Scientist: A tryptophan on a helix is the landmark of this site on S-adenosyl-L-homocysteine hydrolase from Arenibacterium arenosum. The binder is an antibody Fv, numbered sequentially along each chain.

The target sequence is: MVCMPQYELDAALVDWYGERALPGQDGDPTTVWVSPETGTWSVVRYRADGNGCVIASGEDWNKAATRPEVVAALSD

The starting design is: VH: EVKLVESGEGLVKPGGSLKLSCAASGFTFSIYRMSWVRQTPEKRLDWVAYISFGGGTTYYADTVKGRFTISRDNARNTLYLQMSSLKSEDTAMYYCTRLGLRITEARLDVWGTGTTVTVSS VL: DIVMTQSQKFMSTSVGDRVSVTCKASQNVYQLLAWYQQKSGQSPKVVIYSITNRASGVPDRFTGSGSGTDFTLTISNVQSEDLAEYFCHQLYSKPLTFGGGTKLEIK

Predicted structure:
């Protein structure tokens, strides 16, 4: 599980991986990041200690969004 | 079969120029970030340059900045390294490398066979 | 730049032994660390990524461990085909630097 300070994780997702947080996730337990260019995605949990952890990731977000393991990760 | 094949090897004098090419096959080249890595005669691996999947972002090691240019042609599945103002320290085997797609799989997951650059008086 | 240090350039071992190759980062690289194996005359190949994950086709006698700045590649039950040079590599911050390499020799 990849964990680092949330600013560093967010910057890496944007700058290295081309992923952007999907809109409309305020108040959710996790944040989904998706690359419009590659279709790759990351589900991030931001912890009270200031770290973000990637708890799930994959390819082809449109297909993945319906999979039970991804839906469970979004709810956790 | 996923493959990366470099070409453009050469013997050049200090101050000279050389362009390396890397032909990619067996995967969707346009969605992968790519790097050039070189291996010196002493077997040290030096990261040389990086390019984003669209080519809009590049990064260079300080030792080559201003002298080398990484570029890509996604329509031709080809990565390039234009080298100028070559120094003897640039003598190495140059590898084309593919970065993993996701932060959870960060690695150079495909390496080419390498092409030799020799800079000698 | 993040300096990756492999303090031993050479290690000798025997078939069946257990050997550990160490790597230190000059600053925290989190889980963004990989290990490469290079056999004579070949390109490097990834064997471990994200500190602990084995690449496809890599035997389970290869294990990665460590965290933050201190990392170890352990080969249990060493085989003659494990004769190679091993490099650590950080993918956290540009430039993406490598360790200096550790050459494993089989007695």
């Amino acid at each position: 599980m990849v964990c680092m300070p949330q600013y560093e994780l967010d910057a890496a997702l944007v700058d290295w991986y081309g992923e952007r947080a999907l809109p409309g996730q305020d108040g959710d337990p996790t944040t989904v990041w998706v690359s419009p260019e590659t279709g790759t995605w990351s589900v991030v949990r931001y912890r009270a200690d200031g770290n973000g952890c990637v708890i799930a990731s994959g390819e082809d977000w449109n297909k993945a969004a319906t999979r039970p393991e991804v839906v469970a990760a979004l709810s956790d | 079969e996923v493959k990366l094949v470099e070409s453009g090897e050469g013997l050049v004098k200090p101050g000279g120029s050389l362009k390396l090419s890397c032909a990619a096959s067996g995967f969707t080249f346009s969605i992968y970030r790519m790097s050039w890595v070189r291996q010196t005669p002493e077997k040290r691996l030096d990261w040389v340059a990086y390019i984003s999947f669209g080519g809009g972002t590049t990064y260079y090691a300080d030792t080559v900045k201003g002298r080398f240019t990484i570029s890509r042609d996604n329509a031709r599945n080809t990565l390039y390294l234009q080298m100028s103002s070559l120094k003897s320290e640039d003598t190495a085997m140059y590898y084309c490398t593919r970065l993993g797609l996701r932060i959870t799989e960060a690695r150079l997951d495909v390496w080419g066979t390498g092409t030799t650059v020799t800079v000698s008086s | 730049d993040i300096v990756m240090t492999q303090s031993q350039k050479f290690m000798s071992t025997s078939v069946g032994d257990r050997v550990s190759v160490t790597c230190k980062a000059s600053q925290n690289v989190y889980q963004l660390l990989a290990w490469y194996q290079q056999k004579s005359g070949q390109s490097p190949k990834v064997v471990i990524y994200s500190i602990t994950n084995r690449a496809s086709g890599v035997p389970d006698r290869f294990t990665g461990s460590g965290s933050g700045t201190d990392f170890t590649l352990t080969i249990s039950n060493v085989q003659s085909e494990d004769l190679a040079e091993y490099f650590c590599h950080q993918l956290y911050s540009k430039p993406l630097t490598f360790g200096g390499g550790t050459k494993l020799e089989i007695k």

How do they meet?

Colleague: Both antibody chains surround that tryptophan, target Trp16. The heavy chain also reaches the target's Glu37 loop and the strand bearing Ser57 and Glu59, while the light chain covers its N-terminal stretch. All structures and outcomes here are a model's predictions, plausible but unconfirmed by measurement. Each variant is made from the best design so far, the template.

Scientist: What happens with heavy-chain T104P + light-chain L96Q?

Colleague: The pair is predicted to be very damaging. In the template, heavy-chain Thr104 touches target Val54 and hydrogen-bonds to Ser57, while light-chain Leu96 rests against target Trp16. Proline removes a hydroxyl and glutamine adds polarity, but the variant has no reliable placement, and neither edit can be blamed alone.

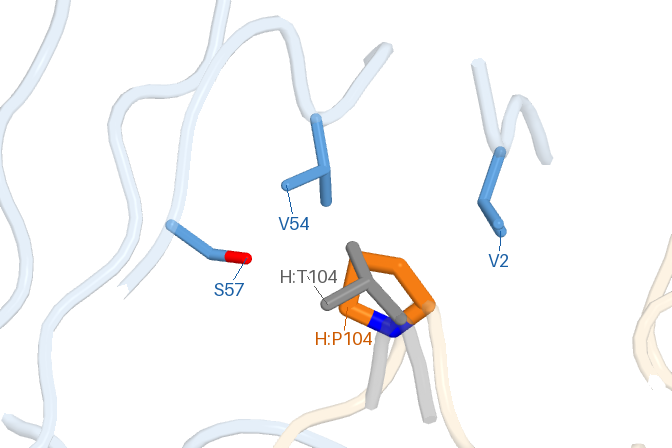
Heavy-chain T104P near target Val2, Val54 and Ser57, with the old side chain gray, the new one orange and target residues blue. Dashes in these pictures mark polar contacts in a single prediction; the text follows the consensus of the predictions, so the two can differ.

Scientist: And light-chain L32T, in CDR-L1?

Colleague: That variant is less likely to bind, by the model. Leucine lies against target Met4, and the smaller, more polar threonine may cover it poorly. The new pose is too uncertain to confirm this.

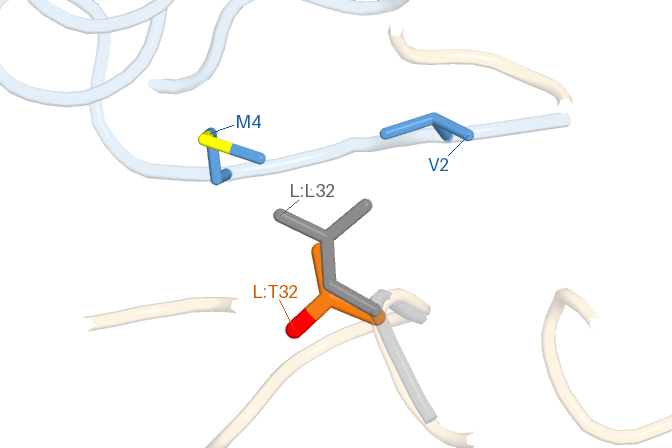
Light-chain L32T with target Val2 and Met4.

Scientist: What about heavy-chain F53E, in CDR-H2?

Colleague: It is predicted to strengthen binding greatly, and it enters the template. Phenylalanine touches target Gly18, Glu37 and Thr38. Glutamate keeps only Glu37, a like charge, so its own contacts don't explain the gain. Elsewhere, heavy-chain Tyr59 and Leu99 now reach target Trp16 and Tyr17, respectively. Light-chain Tyr92 gains target Met4 but loses its hydrogen bond to Glu8, and heavy-chain Ile103 leaves target Val2. This wider resettling may contribute.

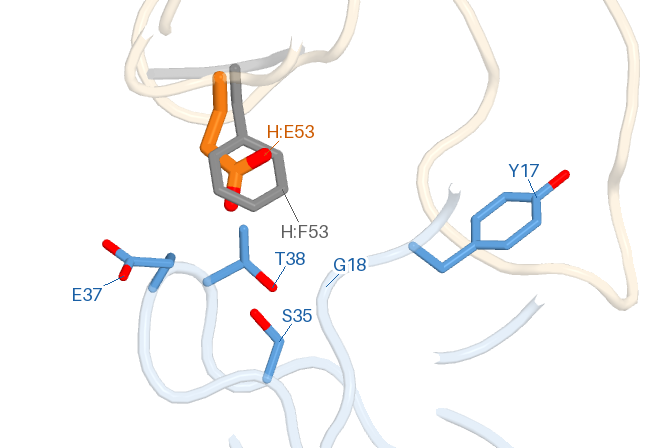
Heavy-chain F53E with target Gly18, Glu37 and Thr38.

Scientist: How does heavy-chain Y50N fare in the same loop?

Colleague: It is predicted to bind more weakly. The template's tyrosine leans on target Trp16 and hydrogen-bonds to its backbone. Asparagine still touches Trp16 but lacks that bond, and probably offers the indole too little surface.

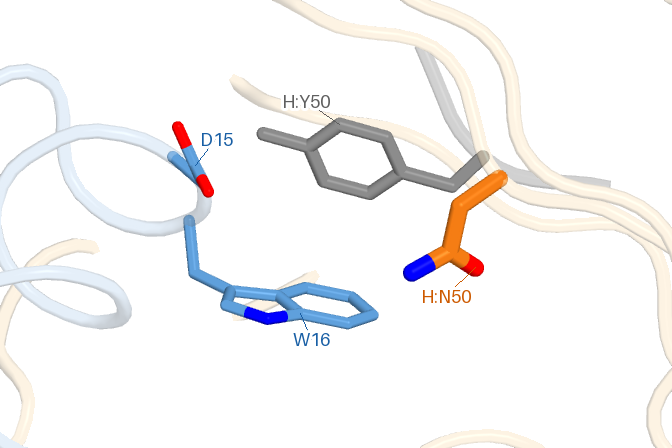
Heavy-chain Y50N beside target Asp15 and Trp16.

Scientist: And light-chain Y92N, in CDR-L3?

Colleague: The edit is predicted to be deleterious. Tyrosine contacts target Met4 and Glu8, whereas asparagine only grazes Glu8 and Trp16. Light-chain Tyr30 picks up a hydrogen bond to target Glu8, but heavy-chain Tyr59 and Leu99 lose their aromatic partners, so the cost may arise elsewhere in the interface.

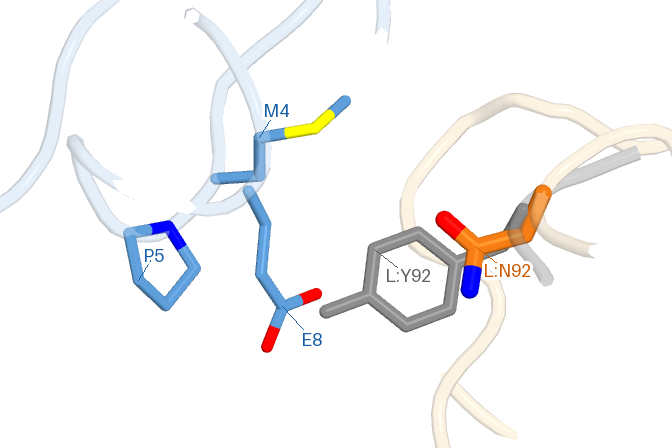
Light-chain Y92N with target Met4, Pro5 and Glu8.

Scientist: What comes of heavy-chain E53S + light-chain Q31F?

Colleague: Together they are predicted to weaken binding. Serine replaces the like-charge contact with a hydrogen bond to target Glu37, which looks helpful. Phenylalanine spreads over target Val2, Cys3 and Met4, but cannot make glutamine's hydrogen bond to the Cys3 backbone. That loss may matter, though the two effects aren't separated.

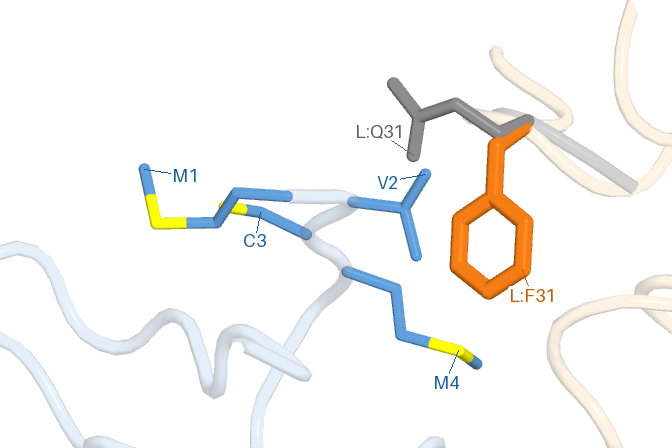
Light-chain Q31F alongside target Met1, Val2, Cys3 and Met4.

Scientist: And heavy-chain Y50F + G54N?

Colleague: This variant is more likely to bind, by the model, and both edits join the template. Phenylalanine stays against target Trp16 without tyrosine's backbone bond, and asparagine brushes target Glu37, where glycine has no lasting contact. Neither earns sole credit, but set beside Y50N, this suggests that the ring matters more than the hydroxyl.

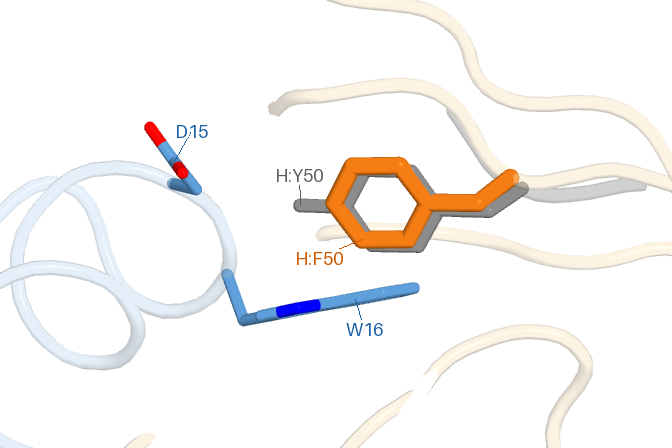
Heavy-chain Y50F beside target Asp15 and Trp16.

Scientist: What does heavy-chain R33I do in CDR-H1?

Colleague: It is predicted to weaken binding sharply. Arginine hydrogen-bonds to the backbone of target Trp16 and Tyr17 and lies along Tyr17. Isoleucine touches Trp16, but its side chain has no hydrogen-bond donor. A new salt bridge between light-chain Lys94 and target Asp15 apparently cannot compensate.

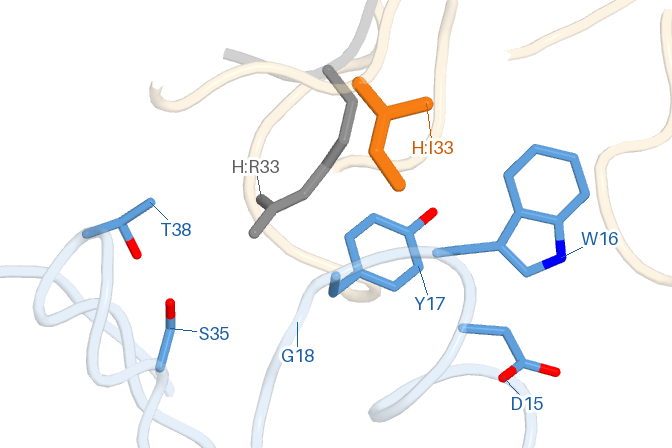
Heavy-chain R33I with target Asp15, Trp16 and Tyr17.

Scientist: How about light-chain Q31R?

Colleague: By the model, binding becomes less likely. Glutamine touches target Met1 and Val2 and bonds to the Cys3 backbone, while arginine retains only Val2. Phenylalanine loses the same bond, so glutamine's amide seems well placed for this backbone.

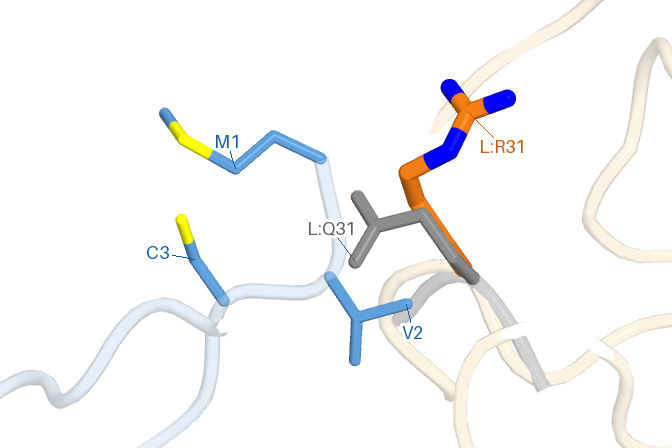
Light-chain Q31R near target Met1, Val2 and Cys3.

Scientist: And heavy-chain L101R, in CDR-H3?

Colleague: That edit is predicted to be beneficial and is carried forward. Leucine contacts only target Thr40 in the template. Arginine preserves that contact, hydrogen-bonds to the target's Thr38 backbone and forms a salt bridge with Glu59. Its long stem probably stands in for leucine while its charged tip reaches polar partners. Heavy-chain Tyr59 also gains a bond to the target's Asp15 backbone.

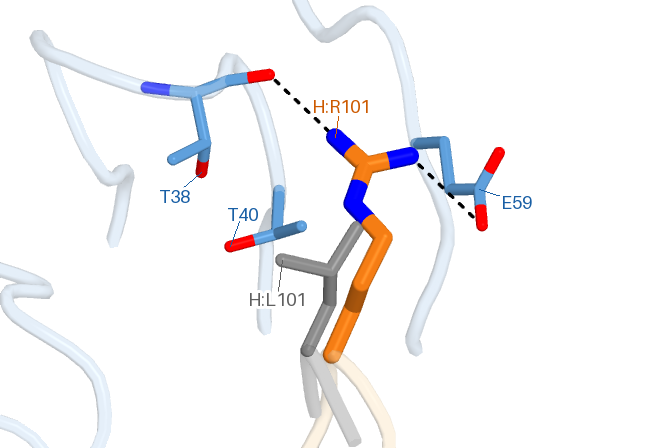
Heavy-chain L101R with target Thr38, Thr40 and Glu59.

Scientist: What about heavy-chain F50L + N54L?

Colleague: The variant is predicted to bind far more weakly. Heavy-chain Leu50 still meets target Trp16, and heavy-chain Leu54 touches target Glu37 more fully than asparagine does. However, heavy-chain Arg33 loses its bond to the target's Tyr17 backbone, and heavy-chain Tyr59 and Glu53 leave target Trp16 and Glu37. The ring may help organize its neighbors, but either edit could be responsible.

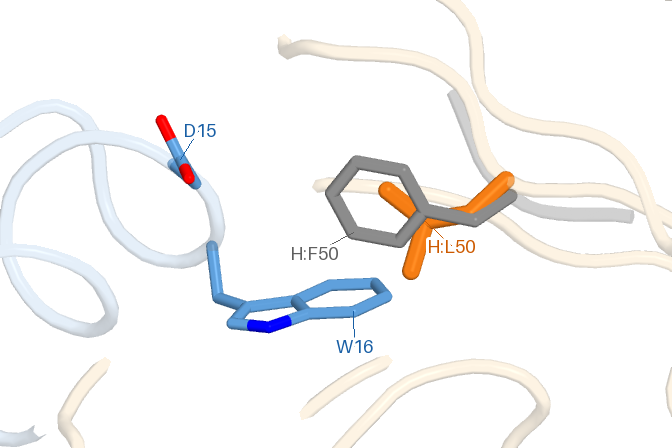
Heavy-chain F50L beside target Asp15 and Trp16.

Scientist: Over in CDR-L1, what does light-chain Y30E do?

Colleague: It is predicted to be strongly deleterious. Glutamate contacts target Met4 and Pro5 as tyrosine does, but a charge probably suits that nonpolar patch poorly. Next door, light-chain Gln31 loses its bond to the target's Cys3 backbone.

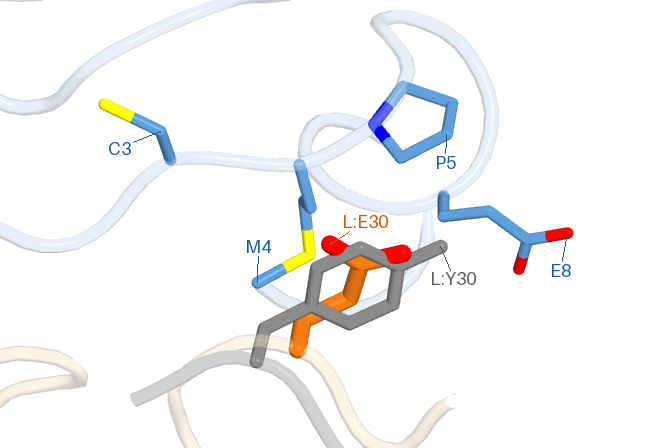
Light-chain Y30E with target Cys3, Met4, Pro5 and Glu8.

Scientist: And light-chain Y30I?

Colleague: This one is also much less likely to bind, by the model. Isoleucine keeps target Met4 but misses Pro5, and light-chain Leu32 loses its own Met4 contact. Hydrophobicity alone seems insufficient, and both variants point to a need for tyrosine's broad, flat shape.

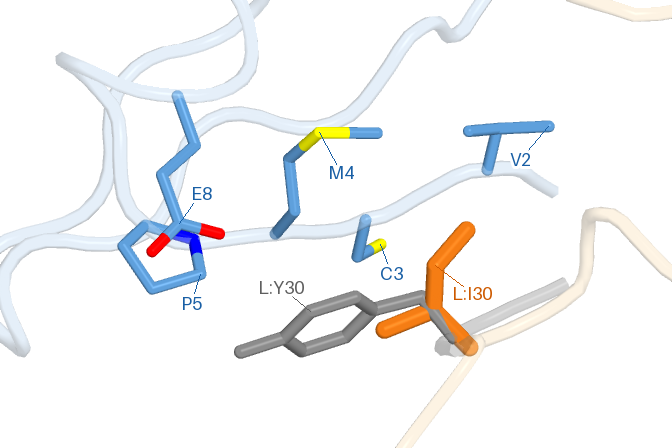
Light-chain Y30I with target Met4, Pro5 and their neighbors.

Scientist: What happens with heavy-chain A106I, in CDR-H3?

Colleague: It is predicted to be highly damaging. Alanine only skims target Tyr17, and isoleucine makes fuller contact. Yet heavy-chain Tyr59 loses its hold on target Asp15 and Trp16, and heavy-chain Asn54 replaces Glu53 against target Glu37. The added bulk may shift the binder out of a better fit.

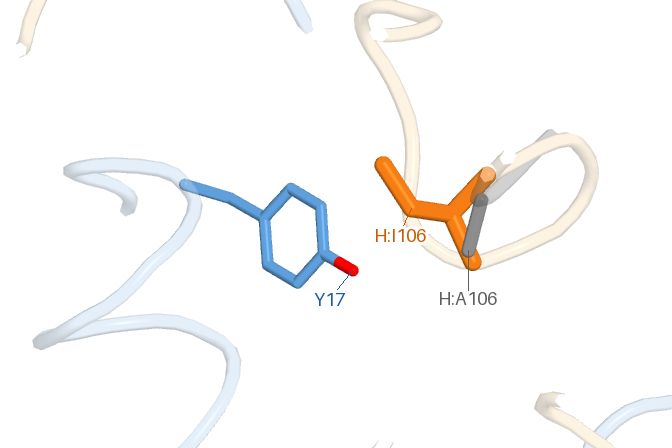
Heavy-chain A106I next to target Tyr17.

Scientist: And heavy-chain T57I + R101S?

Colleague: The combination is predicted to weaken binding. In CDR-H2, threonine grazes target Asp15, and isoleucine remains marginal near Val14 and Asp15. Serine hydrogen-bonds to target Glu59 but gives up arginine's salt bridge and its contacts with target Thr38 and Thr40, while heavy-chain Arg102 takes over the bridge. Serine seems the likelier cause, though it isn't isolated.

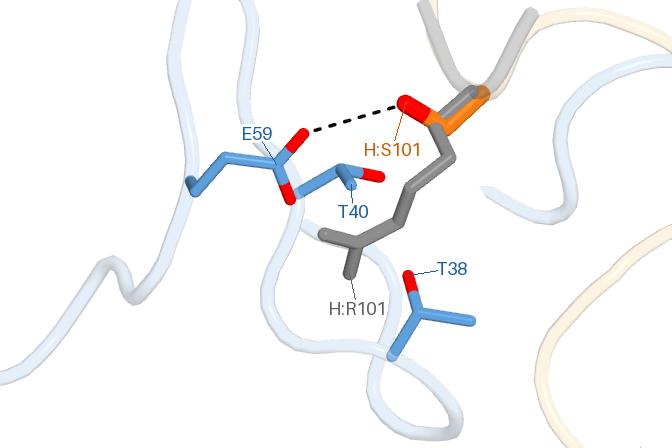
Heavy-chain R101S with target Thr38, Thr40 and Glu59.

Scientist: How does light-chain Y92G fare?

Colleague: It is predicted to be neutral, and the template keeps tyrosine. Here tyrosine hydrogen-bonds to target Glu8. Glycine makes no stable contact, and light-chain Tyr30 bonds to Glu8 instead. That handover also occurs with Y92N, on an earlier template, so it can't explain the difference alone. With glycine, though, heavy-chain Tyr59 stays on target Trp16, which may help.

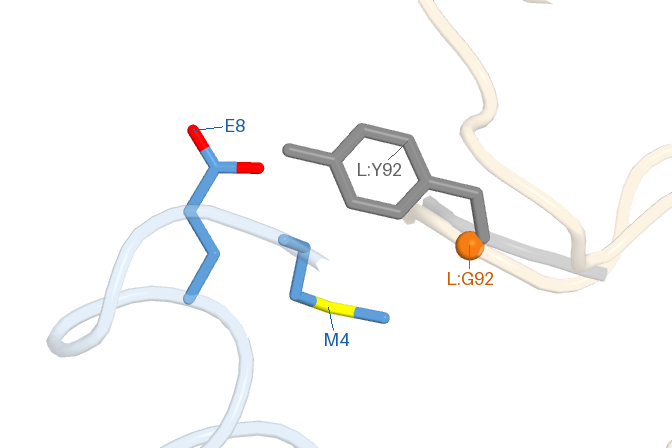
Light-chain Y92G near target Met4 and Glu8.

Scientist: What about heavy-chain R33L?

Colleague: The variant is predicted to bind much more weakly. Like isoleucine, leucine touches target Trp16 but forfeits arginine's bonds to the Trp16 and Tyr17 backbone. Heavy-chain Tyr59 again comes away from Trp16. Nonpolar contact appears a poor substitute for those bonds.

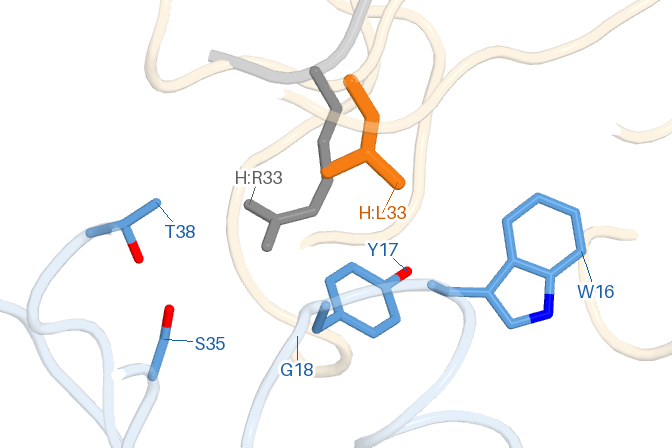
Heavy-chain R33L with target Trp16, Tyr17 and Gly18.

Scientist: And heavy-chain R101G?

Colleague: It is predicted to be damaging. Glycine only brushes target Tyr17 and Thr40, losing arginine's links to Thr38 and Glu59. Heavy-chain Arg102 bridges to target Glu59 but drops its bond to the Ser57 backbone. As with serine, a neighbor's charge doesn't seem to replace everything arginine supplies here.

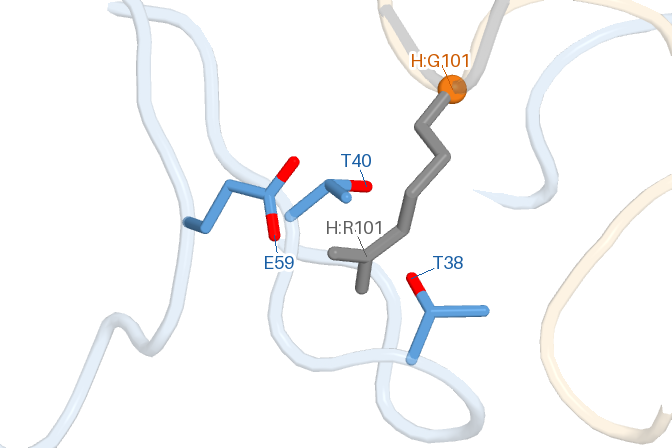
Heavy-chain R101G with target Thr38, Thr40 and Glu59.

Scientist: Which design comes out best overall?

Colleague: The one carrying heavy-chain Y50F + F53E + G54N + L101R, with the light chain unchanged. It is predicted to bind far more tightly than the start, and its interface is modelled with confidence.

Its sequence is: VH: EVKLVESGEGLVKPGGSLKLSCAASGFTFSIYRMSWVRQTPEKRLDWVAFISENGGTTYYADTVKGRFTISRDNARNTLYLQMSSLKSEDTAMYYCTRLGRRITEARLDVWGTGTTVTVSS VL: DIVMTQSQKFMSTSVGDRVSVTCKASQNVYQLLAWYQQKSGQSPKVVIYSITNRASGVPDRFTGSGSGTDFTLTISNVQSEDLAEYFCHQLYSKPLTFGGGTKLEIK

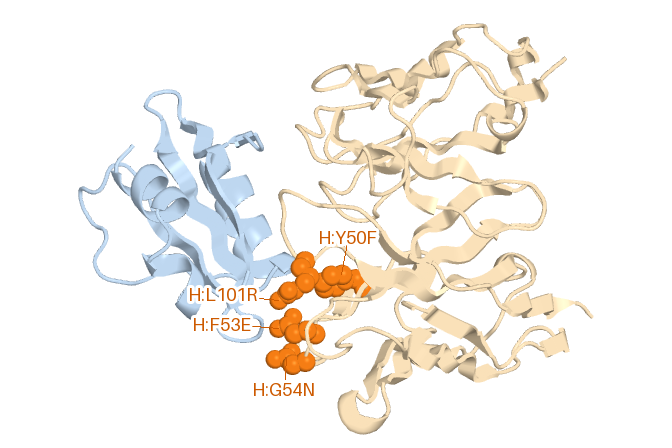
The whole final complex, with the target pale blue, the binder pale orange and the side chains that differ from the start as orange spheres.

Scientist: So what does this target want from a binder?

Colleague: The predictions favor aromatic rings on its nonpolar patches and hydrogen bonds to its exposed backbone. Around target Trp16 and Tyr17, that means arginine at heavy-chain 33, a ring at 50, an undisturbed Tyr59 and a small residue at 106. Along the target's N-terminal stretch, they favor light-chain Tyr30 and Leu32 against Met4, with light-chain Gln31 bonding to the Cys3 backbone.

Facing target Thr38 and Glu59, they prefer a long, positive side chain at heavy-chain 101. Glutamate is strongly favored over phenylalanine at heavy-chain 53, for unclear reasons. Heavy-chain Asn54 and Thr104 and light-chain Leu96 look worth keeping, though only paired edits support them, while light-chain 92 tolerates glycine but fares worse with asparagine.

By the model, the things to avoid are trading the backbone bonds of heavy-chain Arg33 or light-chain Gln31 for nonpolar contact, removing the rings at heavy-chain 50 or light-chain 30, shortening heavy-chain Arg101 and crowding target Tyr17.